Interviewer: The target is MerP, the mercury resistance system substrate-binding protein from Bacillales: MDAKQEAKATIETSKTGTFTVLGMDCCPPSVVESVLEQVDGVSKTAIKVSGSKGEVTVSFDDKKTDLQAIKTAVSDFGLGVE

The starting design is a 73-residue minibinder: SKEKNLKAKDDIIDIIEEKVAKIDSPEAEELKAEAEDIAAEMDQAEDEDDVADLIRELLDIFKEFLKVVAANS

Here is the predicted structure of the unmutated complex.
């Protein structure tokens, strides 16, 4: 449990989303996770790599960001996003 | 976290060293030097917030580096 570190009776507003990243030949998961974590509101990331693709799972605060903004951060870095 | 950012830094430097050795590009050598300077600062940093600021800079350099590598492929 990695909520705002000890928020009792907290209503968790975080959402989970998945999307595919393309062109991961360049970059191990650690680099892509670092890019994702630059987005304010992103709390957890996981990537399952298969060849040049990665299936990304992110947890985020939907009051601060959304899945489209997260995808945009990845595409701005230079990776394809589906 | 500081540990995740230091891992990403190590991975970025490893990739840069590997790819620079395979191309003949003064621009790539210049970006490698800049990345190494930032990585050295990350190794010296004690504050988690300083490391987070530095990885942001390193990611920008790496983005530019990958463009240069692509142009030389």
């Amino acid at each position: 449990m990695d909520a705002k570190q000890e928020a009792k009776a907290t209503i968790e507003t975080s959402k989970t989303g998945t999307f595919t990243v393309l062109g991961m030949d360049c970059c191990p998961p650690s680099v892509v996770e670092s890019v994702l974590e630059q987005v304010d509101g992103v709390s957890k990331t996981a990537i399952k790599v298969s060849g040049s693709k990665g299936e990304v799972t992110v947890s985020f605060d939907d009051k601060k960001t959304d899945l489209q903004a997260i995808k945009t951060a990845v595409s701005d870095f230079g990776l394809g996003v589906e | 976290s500081k540990e995740k950012n230091l891992k990403a830094k190590d991975d970025i430097i490893d990739i840069i060293e590997e790819k620079v050795a395979k191309i003949d590009s003064p621009e790539a050598e210049e970006l490698k030097a800049e990345a190494e300077d930032i990585a050295a600062e990350m190794d010296q940093a004690e504050d988690e917030d300083d490391v987070a600021d530095l990885i942001r800079e390193l990611l920008d350099i790496f983005k530019e580096f990958l463009k240069v590598v692509a142009a030389n492929s």

How does it sit?

Designer: All the structures and binding effects here are computed predictions, not laboratory measurements. On binder helix 1, Lys4 forms a salt bridge with target Glu37, while Ala8, Asp11, Ile12 and Ile15 cover target Pro28, Ser30 and Val31. On helix 3, Arg56 hydrogen-bonds to target Gln38, and Lys63 to the backbone of target Asp76. Binder Leu59, Phe62 and Leu66 cover a largely nonpolar target patch including Val31, Val35 and Phe77.

Interviewer: Is the mutant with Lys4Leu and Val20Ala a poorer binder than the start?

Designer: No, it is predicted to bind better, and becomes the best design so far. Leu4 trades the salt bridge for packing against target Ser30, Glu33 and Glu37, and binder Leu59 gains target Phe77. Leucine plausibly suits the glutamates' carbon stems. Position 20 makes no lasting contact, but neither mutation is isolated.

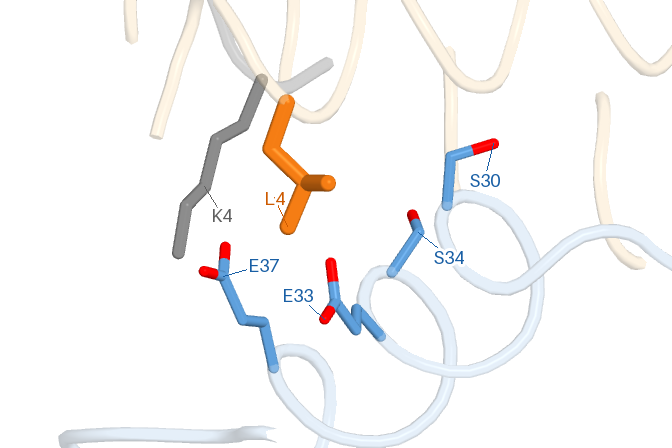
Lys4Leu near target Ser30, Glu33 and Glu37, with the old side chain gray, the new one orange and target residues blue. Only one of the repeated predictions is pictured each time, with dashes for its possible hydrogen bonds; the discussion ignores those that don't recur across predictions.

Interviewer: Consider Asp11Glu. Does it raise, lower or preserve binding?

Designer: It preserves predicted binding and is set aside. Either acid rests on target Pro28 and hydrogen-bonds to Ser30, which binder Lys7 now also touches.

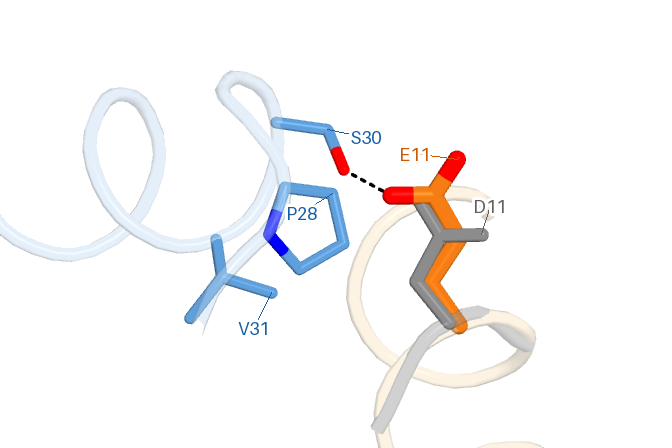
Asp11Glu beside target Pro28, Ser30 and Val31.

Interviewer: Explain what Leu4Met, Lys7Arg and Ala52Val do.

Designer: They impair modelled binding. Arg7 leans on target Ser30, but Met4 keeps only target Glu37, and Val52 loses a glancing touch on target Gln38. Thinner packing at position 4 may contribute.

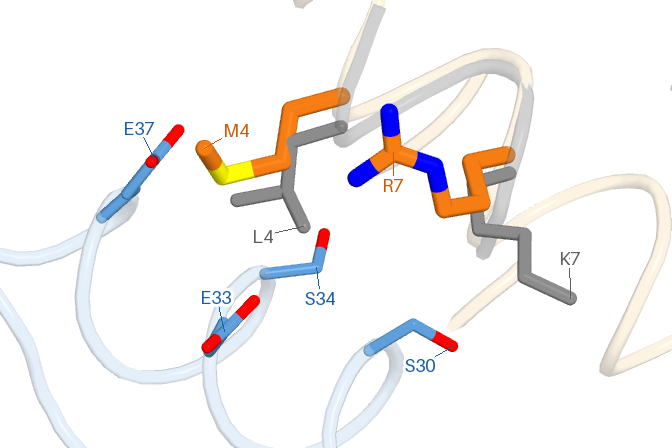
Leu4Met and Lys7Arg near target Ser30, Glu33 and Glu37.

Interviewer: What consequence do Leu4Tyr and Leu59Ala have?

Designer: Predicted binding becomes much weaker, and no reliable pose emerges. Alanine probably cannot replace Leu59 against target Ser34, Val35, Gln38 and Phe77, and tyrosine may fit poorly where Leu4 sat.

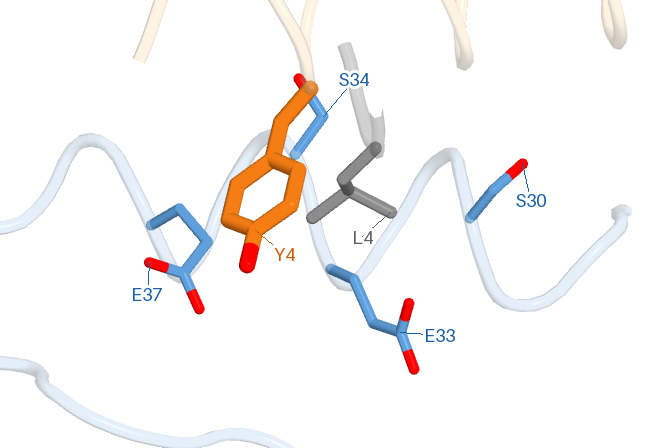
Leu4Tyr with target Ser30, Glu33 and Glu37.

Interviewer: Do Glu36Lys and Asp47Lys weaken the interaction?

Designer: No, the computed interaction is essentially unaffected, so the best design so far stands. These charge reversals, in helix 2 and a loop, make no stable target contact.

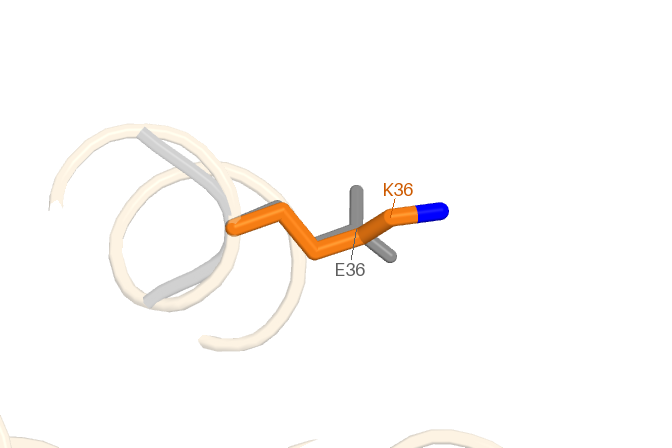
Glu36Lys, with no target residue close enough to draw.

Interviewer: What happens to affinity with Ala8Gln, Leu59Tyr and Lys63Leu?

Designer: Predicted affinity falls sharply, and the binder's placement becomes uncertain. Larger side chains may crowd target Ser30 and Val35, and leucine cannot make Lys63's side-chain hydrogen bond to target Asp76.

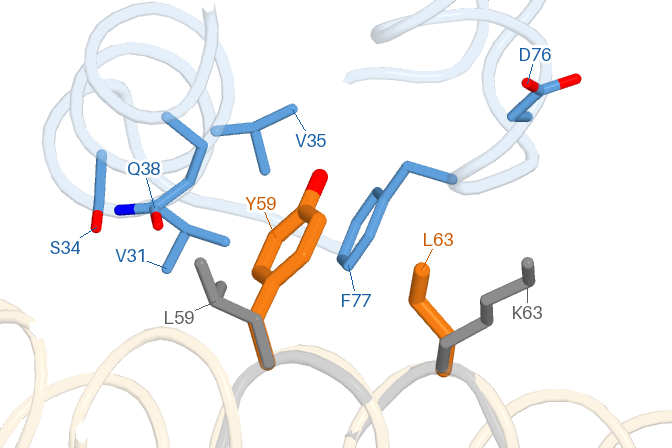
Leu59Tyr and Lys63Leu laid onto the earlier pose, near target Val35, Gln38, Asp76 and Phe77.

Interviewer: Is the Glu3Pro mutant a poorer binder than the best design so far?

Designer: No, it is a better one in the prediction, and is carried forward. Neither residue holds the target, so contacts don't explain it. Proline often suits a helix's first turn and might steady this one.

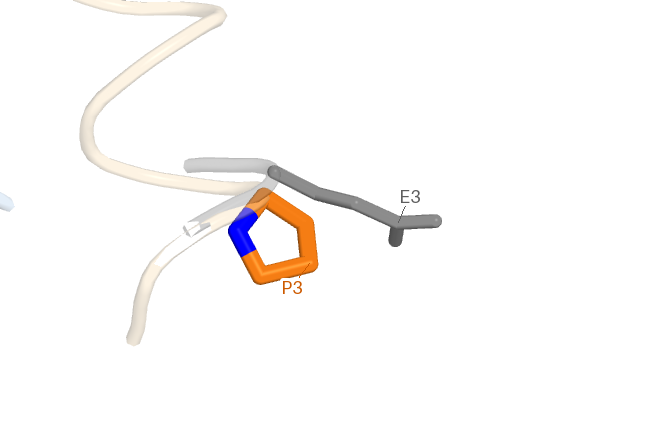
Glu3Pro, with no target residue within drawing range.

Interviewer: Consider Ser1Lys with Leu4Lys. Do they raise, lower or preserve binding?

Designer: They lower predicted binding. Lys4 regains the salt bridge to target Glu37, but leucine's packing goes, as does binder Ser1's backbone hydrogen bond to that glutamate. Charge pairing seems insufficient compensation.

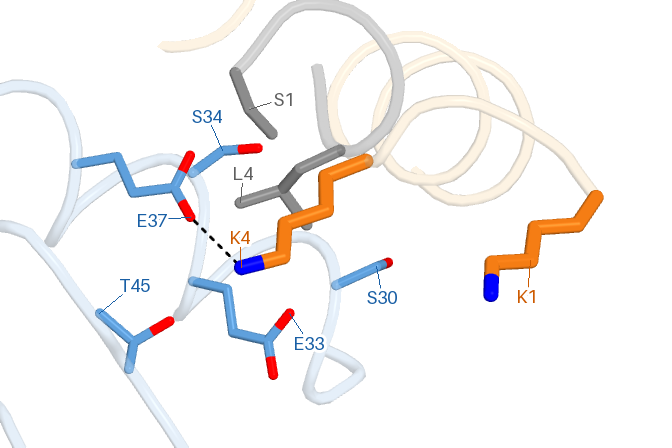
Leu4Lys and Ser1Lys near target Ser30, Glu33, Glu37 and Thr45.

Interviewer: Explain what Ser1Ala and Leu4Ile do.

Designer: They severely impair modelled binding. Ile4 still meets target Ser30 and Glu33, but both mutated positions lose target Glu37. Isoleucine branches closer to the backbone than leucine, so shape may matter as well as greasiness.

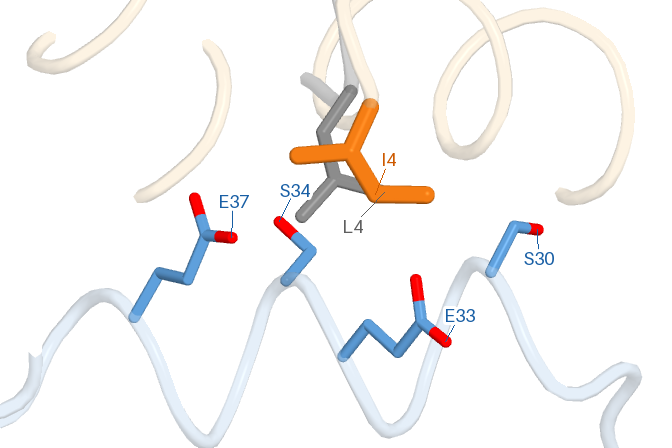
Leu4Ile beside target Ser30, Glu33 and Glu37.

Interviewer: What consequence do Leu4Arg and Leu59Lys have?

Designer: Binding is predicted to become far weaker. Arg4 forms salt bridges with target Glu33 and Glu37, and Lys59 hydrogen-bonds to target Ser34 and Gln38, while binder Arg56 loses its bond to Gln38. Burying a charge against target Val35 and Phe77 may cost more than the new bonds repay.

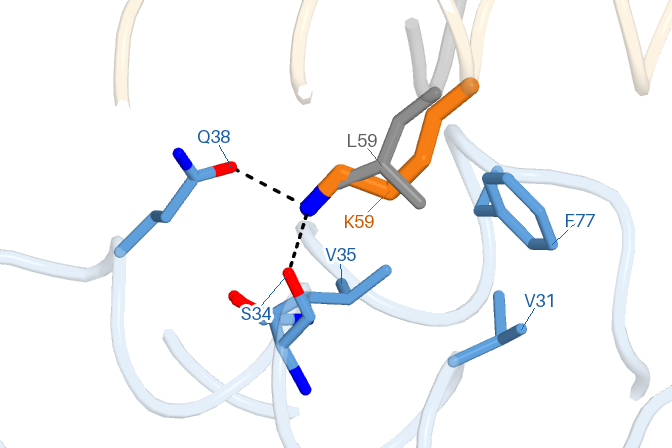
Leu59Lys among target Ser34, Val35, Gln38 and Phe77.

Interviewer: Do Leu4His, Ala8Phe and Ile15Tyr weaken the interaction?

Designer: Yes, greatly in the prediction, leaving no trustworthy pose. Three rings may be too bulky where helix 1 lay against target Pro28, Ser30 and Glu33.

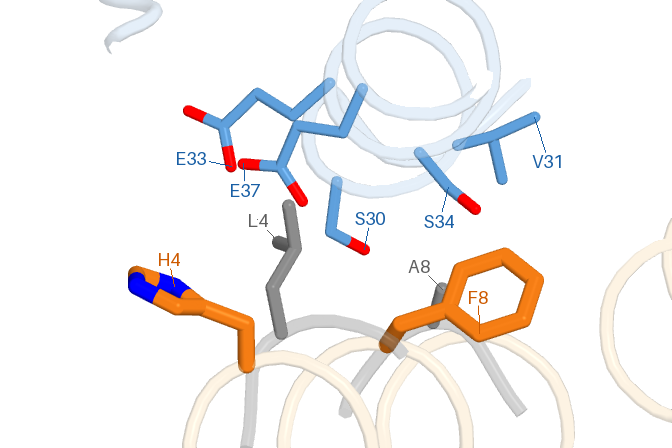
Ala8Phe and Leu4His near target Ser30, Val31, Glu33 and Glu37.

Interviewer: What happens to affinity with Ile61Thr?

Designer: Expected affinity holds steady, and the mutation is not kept. Although on helix 3, neither side chain engages the target consistently.

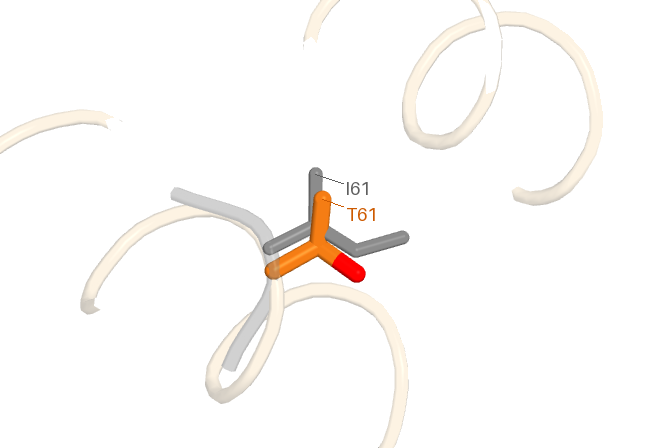
Ile61Thr, with no target residue near enough to show.

Interviewer: Is the mutant with Ser1Asn, Ala8Leu and Lys63Tyr a poorer binder?

Designer: Yes, far poorer by prediction, and it cannot be placed reliably. Leucine may overfill Ala8's space against target Ser30, while the other mutations put hydrogen bonds to target Glu37 and Asp76 at risk.

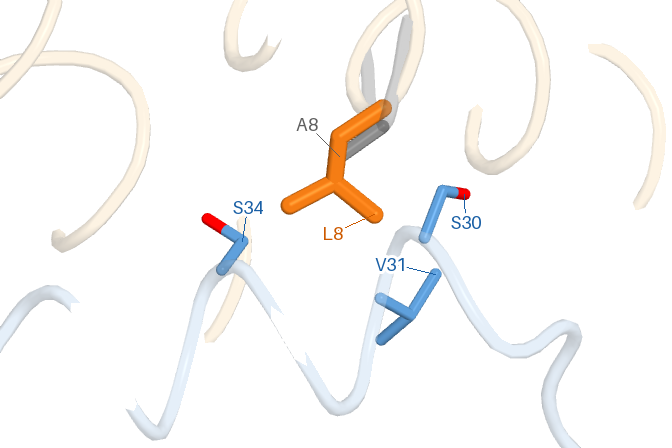
Ala8Leu laid onto the earlier pose, beside target Ser30, Val31 and Ser34.

Interviewer: Consider Asp11Glu, Glu36Lys and Arg56Gln. Do they raise, lower or preserve binding?

Designer: They raise predicted binding, giving a new best design so far. Glu11 and Gln56 keep the hydrogen bonds to target Ser30 and Gln38. Binder Ala8 shifts from target Ser30 to Val31, binder Lys7 meets Ser30, and binder Ala52's backbone bonds to Gln38. The first two mutations appeared earlier in neutral mutants, which suggests Gln56 or the combination is responsible.

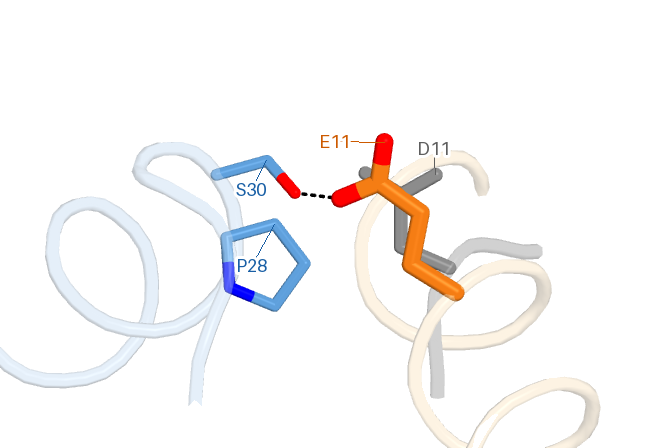
Asp11Glu beside target Pro28 and Ser30.

Interviewer: Explain what Asn5Ser and Glu11Asn do.

Designer: They badly impair computed binding, and the pose is unresolved. Binder Asn5 hydrogen-bonded to target Ser34, and Glu11 to target Ser30. The shorter replacements may not sustain that pair of bonds.

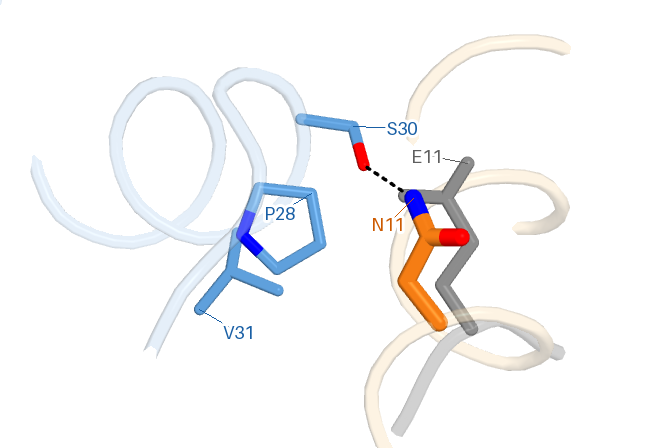
Glu11Asn with target Pro28, Ser30 and Val31.

Interviewer: What consequence does Ile55Leu have?

Designer: Predicted binding becomes much weaker. Either residue only grazes target Ser34 and Gln38, yet binder Asn5 and Gln56 lose their hydrogen bonds to those two. Isoleucine's shape may hold its neighbours in position.

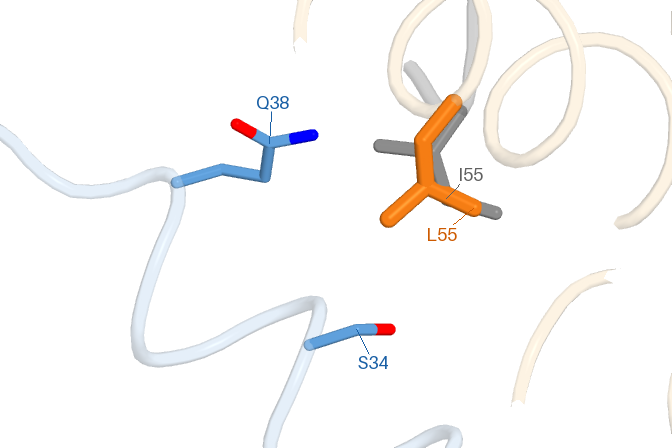
Ile55Leu near target Ser34 and Gln38.

Interviewer: Do Lys2Met, Glu11Asp and Gln56Arg weaken the interaction?

Designer: Yes, the modelled interaction weakens. Position 2 stays off the target and both reversions keep their hydrogen bonds, but binder Ala8 loses target Val31 and binder Ala52 loses target Gln38. Glu11 and Gln56 together may seat the helices better.

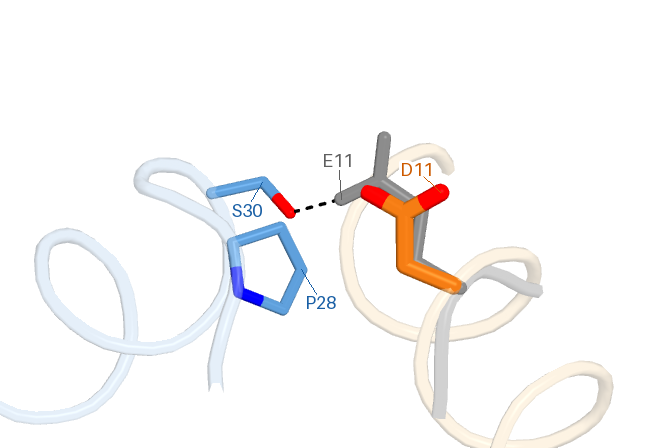
Glu11Asp beside target Pro28 and Ser30.

Interviewer: What happens to affinity with Leu4Asn and Lys63Tyr?

Designer: Predicted affinity falls steeply. Asn4 merely brushes target Glu33 and Glu37, and Tyr63 bonds to the target backbone at Gly78 instead of Asp76. Target Gln38 gains binder Asn5 but loses Ala52 and Gln56, and binder Ala8 leaves target Val31, suggesting a wider shift.

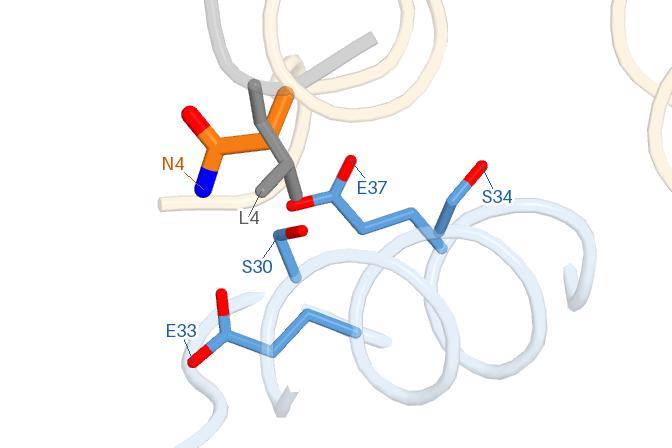
Leu4Asn near target Ser30, Glu33 and Glu37.

Interviewer: Is the mutant with Ile55Asn, Gln56Leu and Phe62Leu a poorer binder?

Designer: Yes, it is predicted to be much poorer. Asn55 bonds to target Ser34 while binder Asn5 lets go, and Leu56 touches target Gln38 without a hydrogen bond. The smaller Leu62 keeps target Phe77 but, like binder Ala8, loses target Val31. Any of the three mutations could contribute.

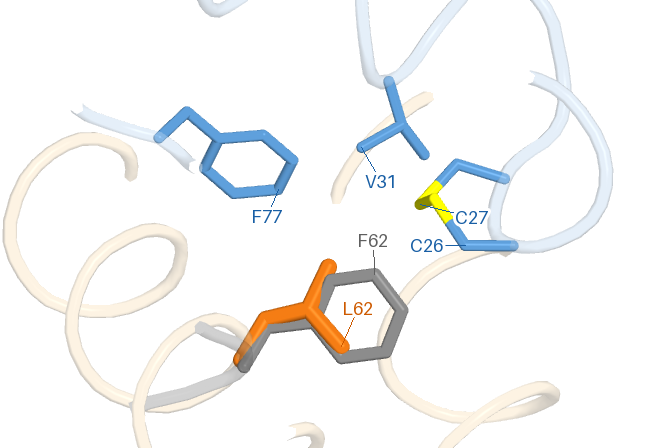
Phe62Leu among target Cys26, Cys27, Val31 and Phe77.

Interviewer: Which design comes out best overall?

Designer: The one carrying Glu3Pro, Lys4Leu, Asp11Glu, Val20Ala, Glu36Lys and Arg56Gln. It has a confidently modelled interface and is predicted to bind far better than the start: SKPLNLKAKDEIIDIIEEKAAKIDSPEAEELKAEAKDIAAEMDQAEDEDDVADLIQELLDIFKEFLKVVAANS

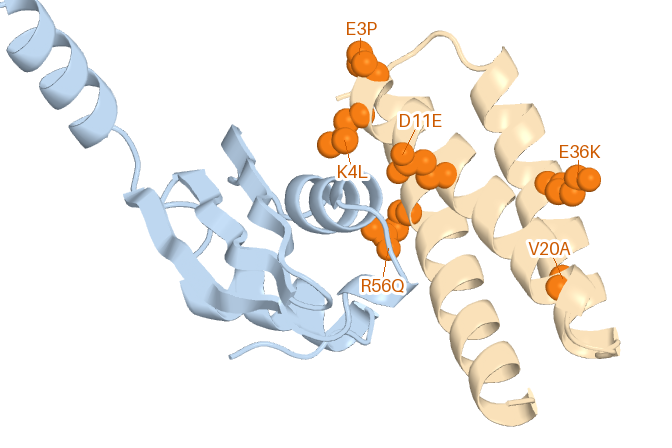
The final complex, with the target pale blue, the binder pale orange and side chains that differ from the start as orange spheres.

Interviewer: What does this target want from a binder?

Designer: The predictions favor closely fitted nonpolar side chains: Leu4 across target Ser30, Glu33 and Glu37, a small Ala8 with Ile12 at target Val31, Ile15 on target Pro28, and Leu59 and Phe62 around target Phe77. Around these, they favor hydrogen bonds from binder Asn5, Glu11, Gln56 and Lys63 to target Ser34, Ser30, Gln38 and the Asp76 backbone, respectively.

They disfavor replacing Leu4, even to gain salt bridges, adding bulk at binder position 8, and changing size or charge at 59, though those lessons come from combined mutations. The clearest single warning is to keep binder Ile55, where even leucine is predicted to cost a great deal.